The starting design is a 118-residue nanobody modelled against a DprA winged helix domain-containing protein from candidate division MSBL1. It sits mainly on the target's helices, using CDR1, CDR2, CDR3 and part of its framework.

Target sequence: MIDVNREERENRITEIMTKMANDLEENGPLSLTEMSKPYREENEMGPCLIAFSRLEAEGLIVQKPNGKWKISQR

Starting nanobody: QVQLQESGGGLVQAGGSLRLSCAASGYTFSLYIMGWYRQAPGKEREFVAAIAINGDPIYADSVKGRFTISRDNAKNTVYLQMNSLKPEDTAVYYCAAIGRTYLPEEYWGQGTQVTVSS

Numbering runs sequentially along each chain, not by an antibody scheme. Binder I33 rests on target L49, and binder I58 on target L32, S36, M45 and L49. Binder D56 hydrogen-bonds to target Q63 and W69, while in CDR3, I98 and R100 lie against target I50 and S53. All structures and binding effects here are computed estimates that experiments would have to confirm.

Each mutant is built on the baseline, the best design so far, and compared with it. Swaps always refer to the binder.

The first mutant, I58Y with Y59M in CDR2, ranks worse. It cannot be placed reliably on the target. I58 fits among mostly nonpolar residues, whereas Y59 only grazes target R40, so crowding by the new tyrosine is a plausible cause.

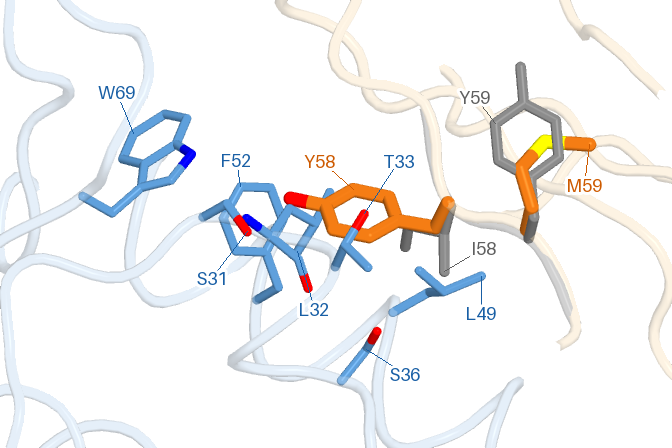
I58Y and Y59M laid onto the earlier pose near target L32, S36 and L49, with old side chains gray, new ones orange and target residues blue. Dashes in these pictures mark polar contacts in a single prediction; only those that persist from model to model count as bonds in the text.

L103I with P104E, in CDR3, ranks about the same. E104 forms a salt bridge with target R9 where proline made little contact, and I103 only brushes the surface. Binder T101 loses its backbone hydrogen bond to target R54, which may cancel any gain.

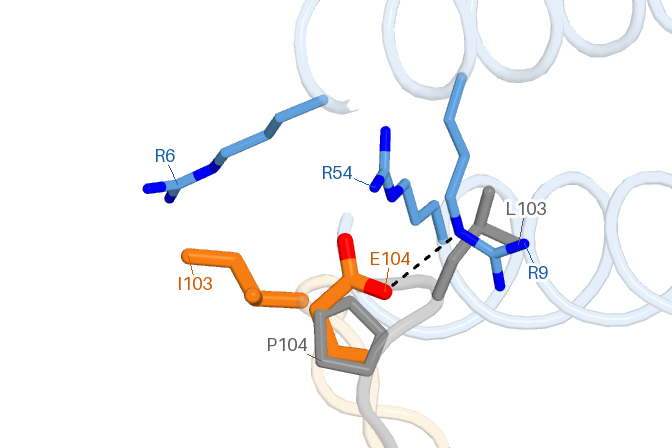
P104E and L103I near target R6, R9 and R54, with the old binder laid onto the new pose.

Pairing A50Y in CDR2 with G99E in CDR3 leaves predicted affinity essentially unchanged. Y50 reaches target L49 more fully than alanine did, while E99 finds no lasting partner. The pose shifts, letting binder R100 pair with target E56 but breaking hydrogen bonds to target W69 and R54.

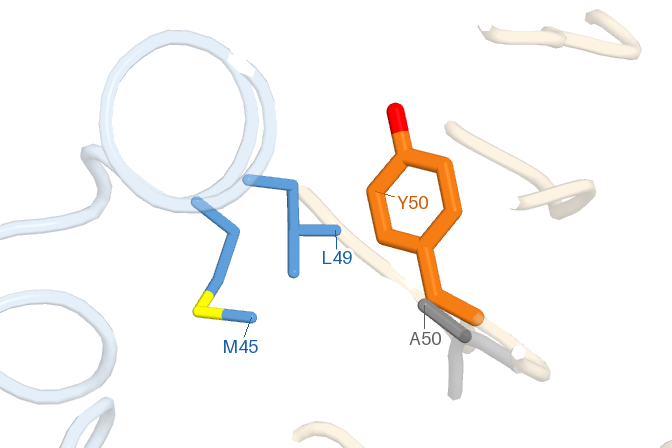
A50Y beside target M45 and L49.

The mutant with I53R in CDR2 and R100Y in CDR3 is far superior by the score and becomes the baseline. I53 had no stable contact, but arginine hydrogen-bonds to target S53 and forms a salt bridge with target E56. Y100 keeps the contact with target S53 and extends it to A57. A charge pair and a ring lying on small helix residues both make chemical sense, though their contributions cannot be separated.

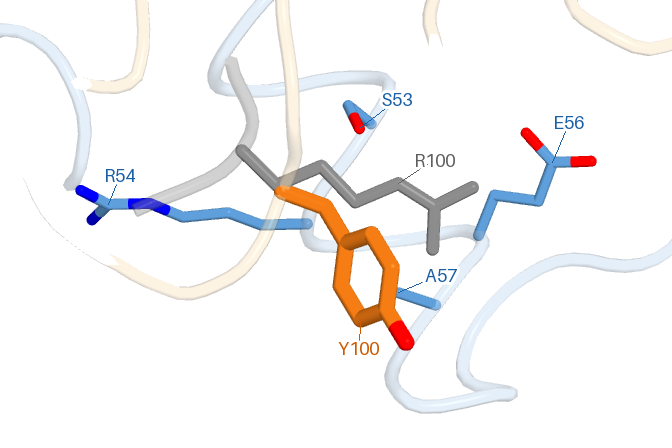
R100Y with target S53, R54, E56 and A57.

Predicted affinity is lower with N54V and D56Y in CDR2. Both original side chains hydrogen-bond to target Q63, and both bonds disappear. Valine has no polar group to offer, and the tyrosine merely skims target N66.

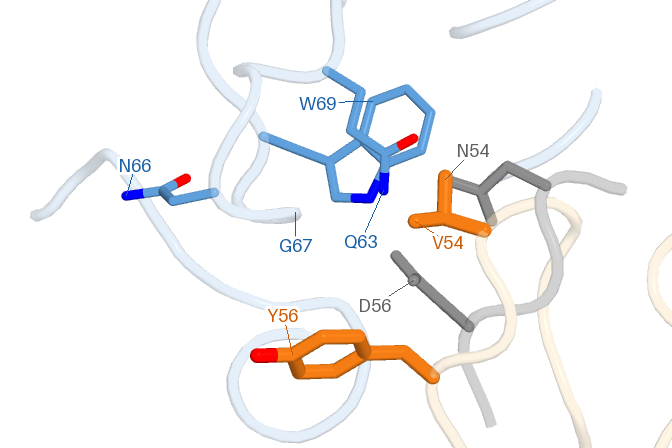
D56Y and N54V near target Q63, N66, G67 and W69.

D56N alone also ranks worse. Asparagine is about the size of aspartate, yet it loses the hydrogen bond to target Q63. This suggests that the position needs a carboxylate, a stronger hydrogen-bond acceptor than an amide.

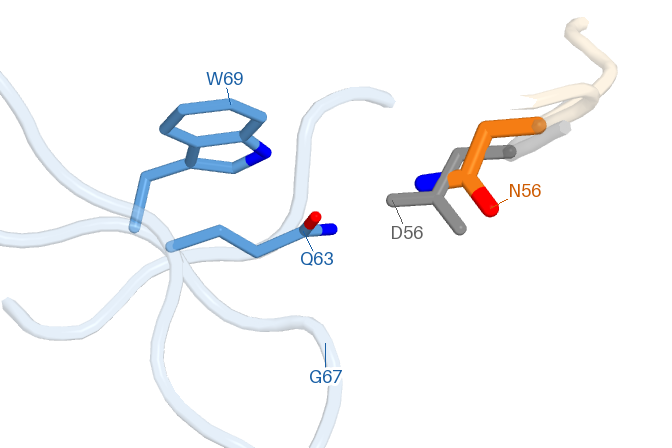
D56N beside target Q63, G67 and W69.

D56E ranks better and is carried forward. The longer acid leaves target Q63 to lie against target L32 and hydrogen-bond to both the backbone and side chain of target T33. These residues begin a helix, where free backbone NH groups generally welcome a negative charge. That probably outweighs binder N54 losing its own bond to target Q63.

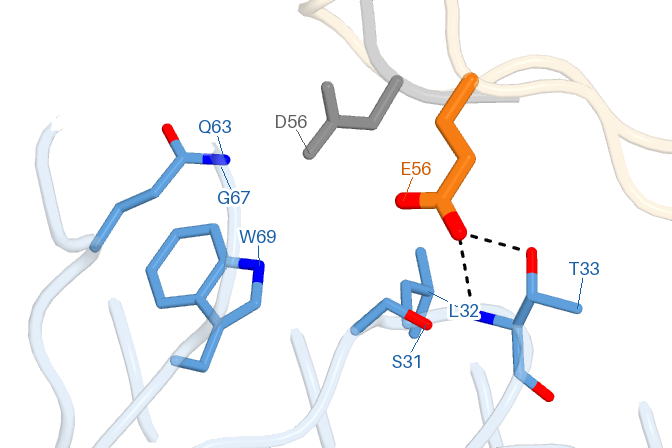
D56E among target S31, L32, T33 and Q63.

Combining E56M with I98M in CDR3 is far inferior by the score, and no dependable pose emerges. Methionine cannot reproduce the glutamate's bonds to target T33, and the second swap replaces a branched side chain seated on target L49 and I50. Either could be responsible.

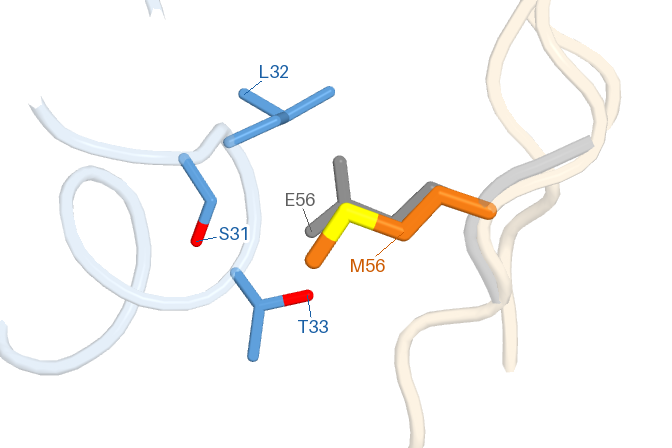
E56M laid onto the earlier pose beside target S31, L32 and T33.

With I58D, predicted affinity is lower. Aspartate gains a hydrogen bond to target S36 and a salt bridge with target R40, but gives up isoleucine's contact with target L32. The new polar bonds apparently do not repay the lost nonpolar packing and the cost of taking an acid out of water.

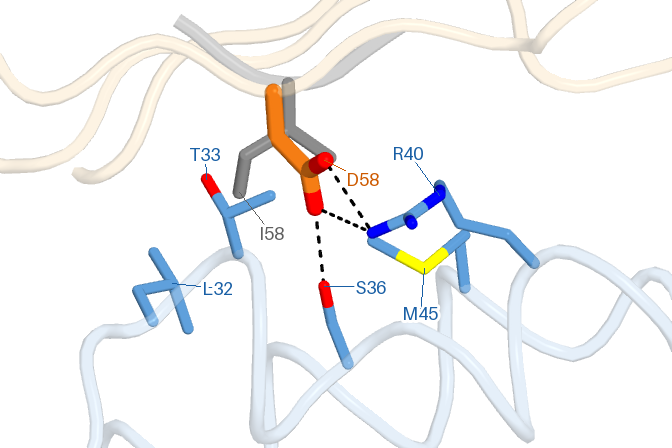
I58D among target L32, S36, R40 and M45.

R53I with Y100R restores two starting residues and ranks far worse. I53 again has no partner, and R100 takes over the salt bridge with target E56. Having that bridge is evidently not enough: the predictions prefer it to come from CDR2, with a ring at binder position 100.

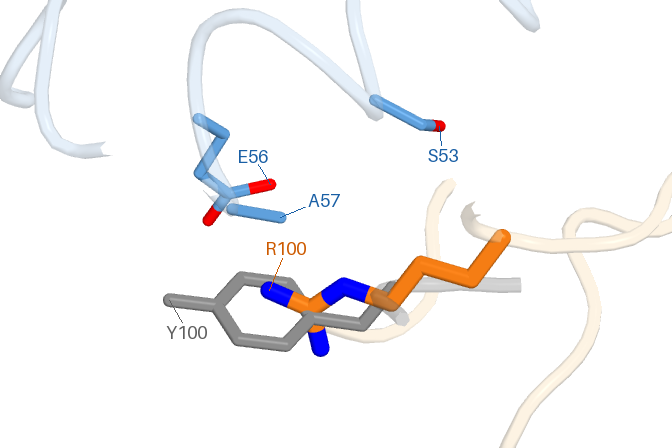
Y100R near target S53, E56 and A57.

The mutant carrying N54V and Y100D is far inferior by the score. Position 54 makes little contact before or after. D100 touches target R54 in place of the ring's contact with target E56, and framework contacts with target R40 and N43 vanish. A small acid may be a poor substitute so near a glutamate, although valine could share the blame.

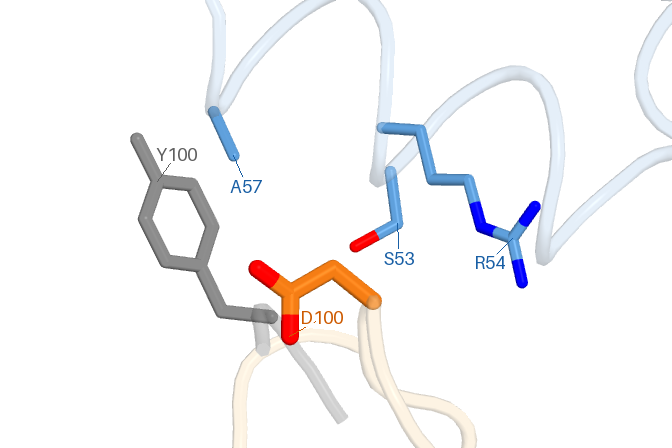
Y100D near target S53, R54 and A57, with the old binder laid onto the new pose.

Predicted affinity is much lower for I58K with L103I. The model finds no convincing pose. L103 had no regular contact, so lysine is the likelier cause, putting a positive charge where isoleucine lay against target L32 and the positively charged R40.

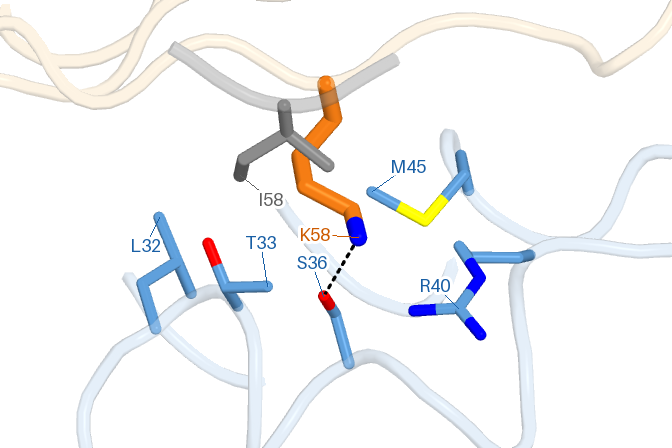
I58K near target L32, S36, R40 and M45.

Y100F with L103I is level with the baseline by the score. The ring now lies on target S53, R54 and A57 rather than E56, and I103 stays clear of the target. The tyrosine hydroxyl seems dispensable as long as the ring remains.

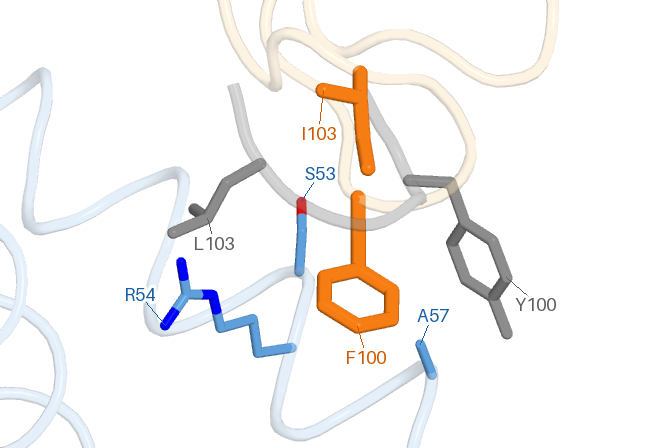
Y100F and L103I with target S53, R54 and A57, the old binder laid onto the new pose.

Y59L in CDR2 with E105W in CDR3 ranks worse. Both tyrosine and leucine make only glancing contact with target R40. The clearer change is at position 105, where a salt bridge with target R54 gives way to a tryptophan that hardly reaches target I50, so bulk brings little new packing.

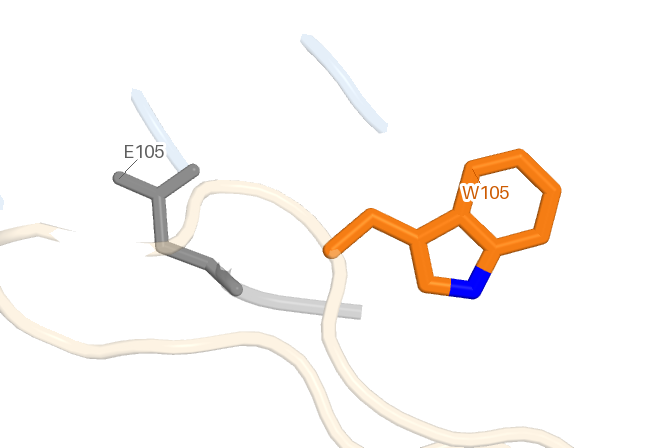
E105W with the old binder laid onto the new pose and no target residue close enough to draw.

Y100F with E106L, both in CDR3, is inferior by the score. F100 still covers target E56 and adds A57. Leucine loses E106's salt bridge with target R9 and most of its contact with target I50, and binder E105 parts from target R54. Since Y100F was tolerated earlier, E106L is the likely cause.

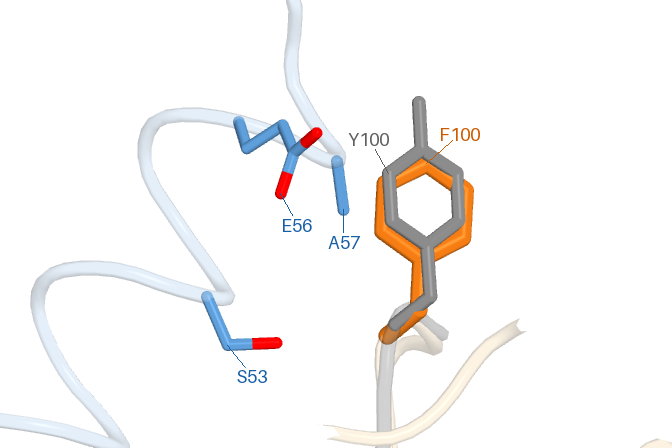
Y100F beside target S53, E56 and A57.

Predicted affinity is higher with G99T and L103N in CDR3, and this mutant becomes the baseline. T99 keeps glycine's backbone hydrogen bond to target S53 and may stiffen the loop. N103 hydrogen-bonds to target R54, where leucine had no partner. Binder Y102 also engages target R54 and A57, while binder E105 loses its salt bridge. Neither swap is tested alone, so the gain belongs to the pair.

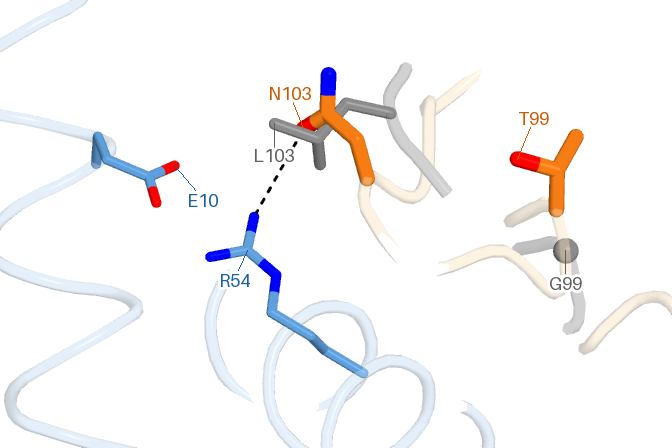
G99T and L103N with target E10 and R54.

N54S with I58D, in CDR2, ranks far worse. Serine, like asparagine, only brushes target Q63. D58 again trades contact with target L32 for polar bonds to target S36 and R40. That fits the earlier I58D result, but the contacts do not explain the larger drop.

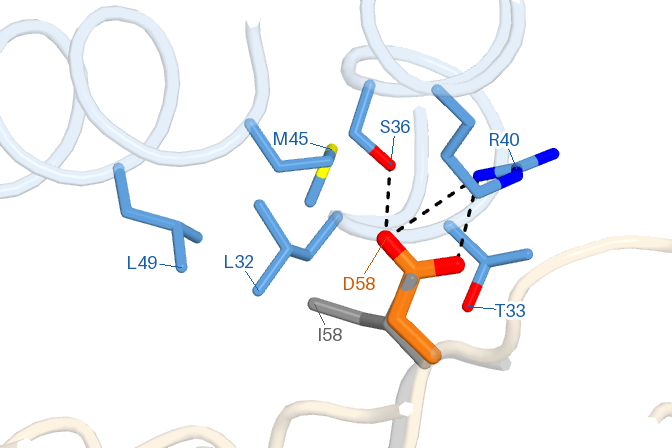
I58D with target L32, S36, R40 and L49.

The best design overall carries I53R, D56E, G99T, R100Y and L103N. It ranks far better than the start, and its interface is predicted with confidence.

Final nanobody: QVQLQESGGGLVQAGGSLRLSCAASGYTFSLYIMGWYRQAPGKEREFVAAIARNGEPIYADSVKGRFTISRDNAKNTVYLQMNSLKPEDTAVYYCAAITYTYNPEEYWGQGTQVTVSS

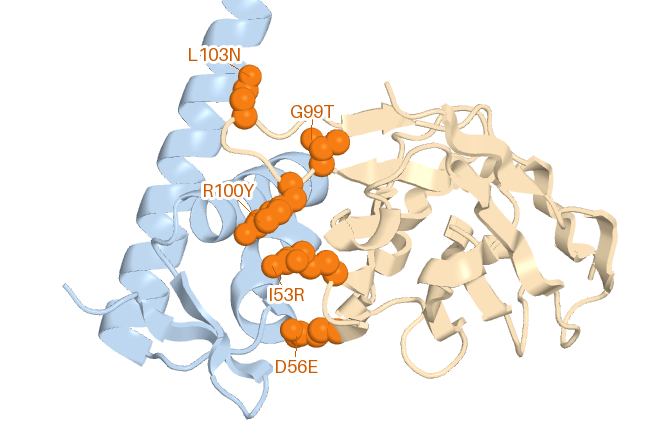
The final complex, with the target pale blue, the binder pale orange and side chains that differ from the start as orange spheres.

Against this target, the predictions favor nonpolar packing flanked by well-placed polar groups. In CDR2, they prefer arginine at 53 to pair with target E56, glutamate at 56 to meet the helix start at target L32 and T33, and isoleucine at 58 against target L32 and R40. Binder I33 and I98 cover target L49, I50 and F52, and framework F47 lies on target R40 and M45.

In CDR3, they favor an aromatic ring at 100 over target E56 and A57, threonine at 99 together with asparagine at 103 along target S53 and R54, and glutamate at 106 for target R9. They disfavor uncharged residues at binder position 56, charged or bulky ones at 58, and charged replacements for the ring at 100, though several of these were tried only in paired swaps. A new salt bridge is not enough to raise predicted affinity, especially when it costs existing packing.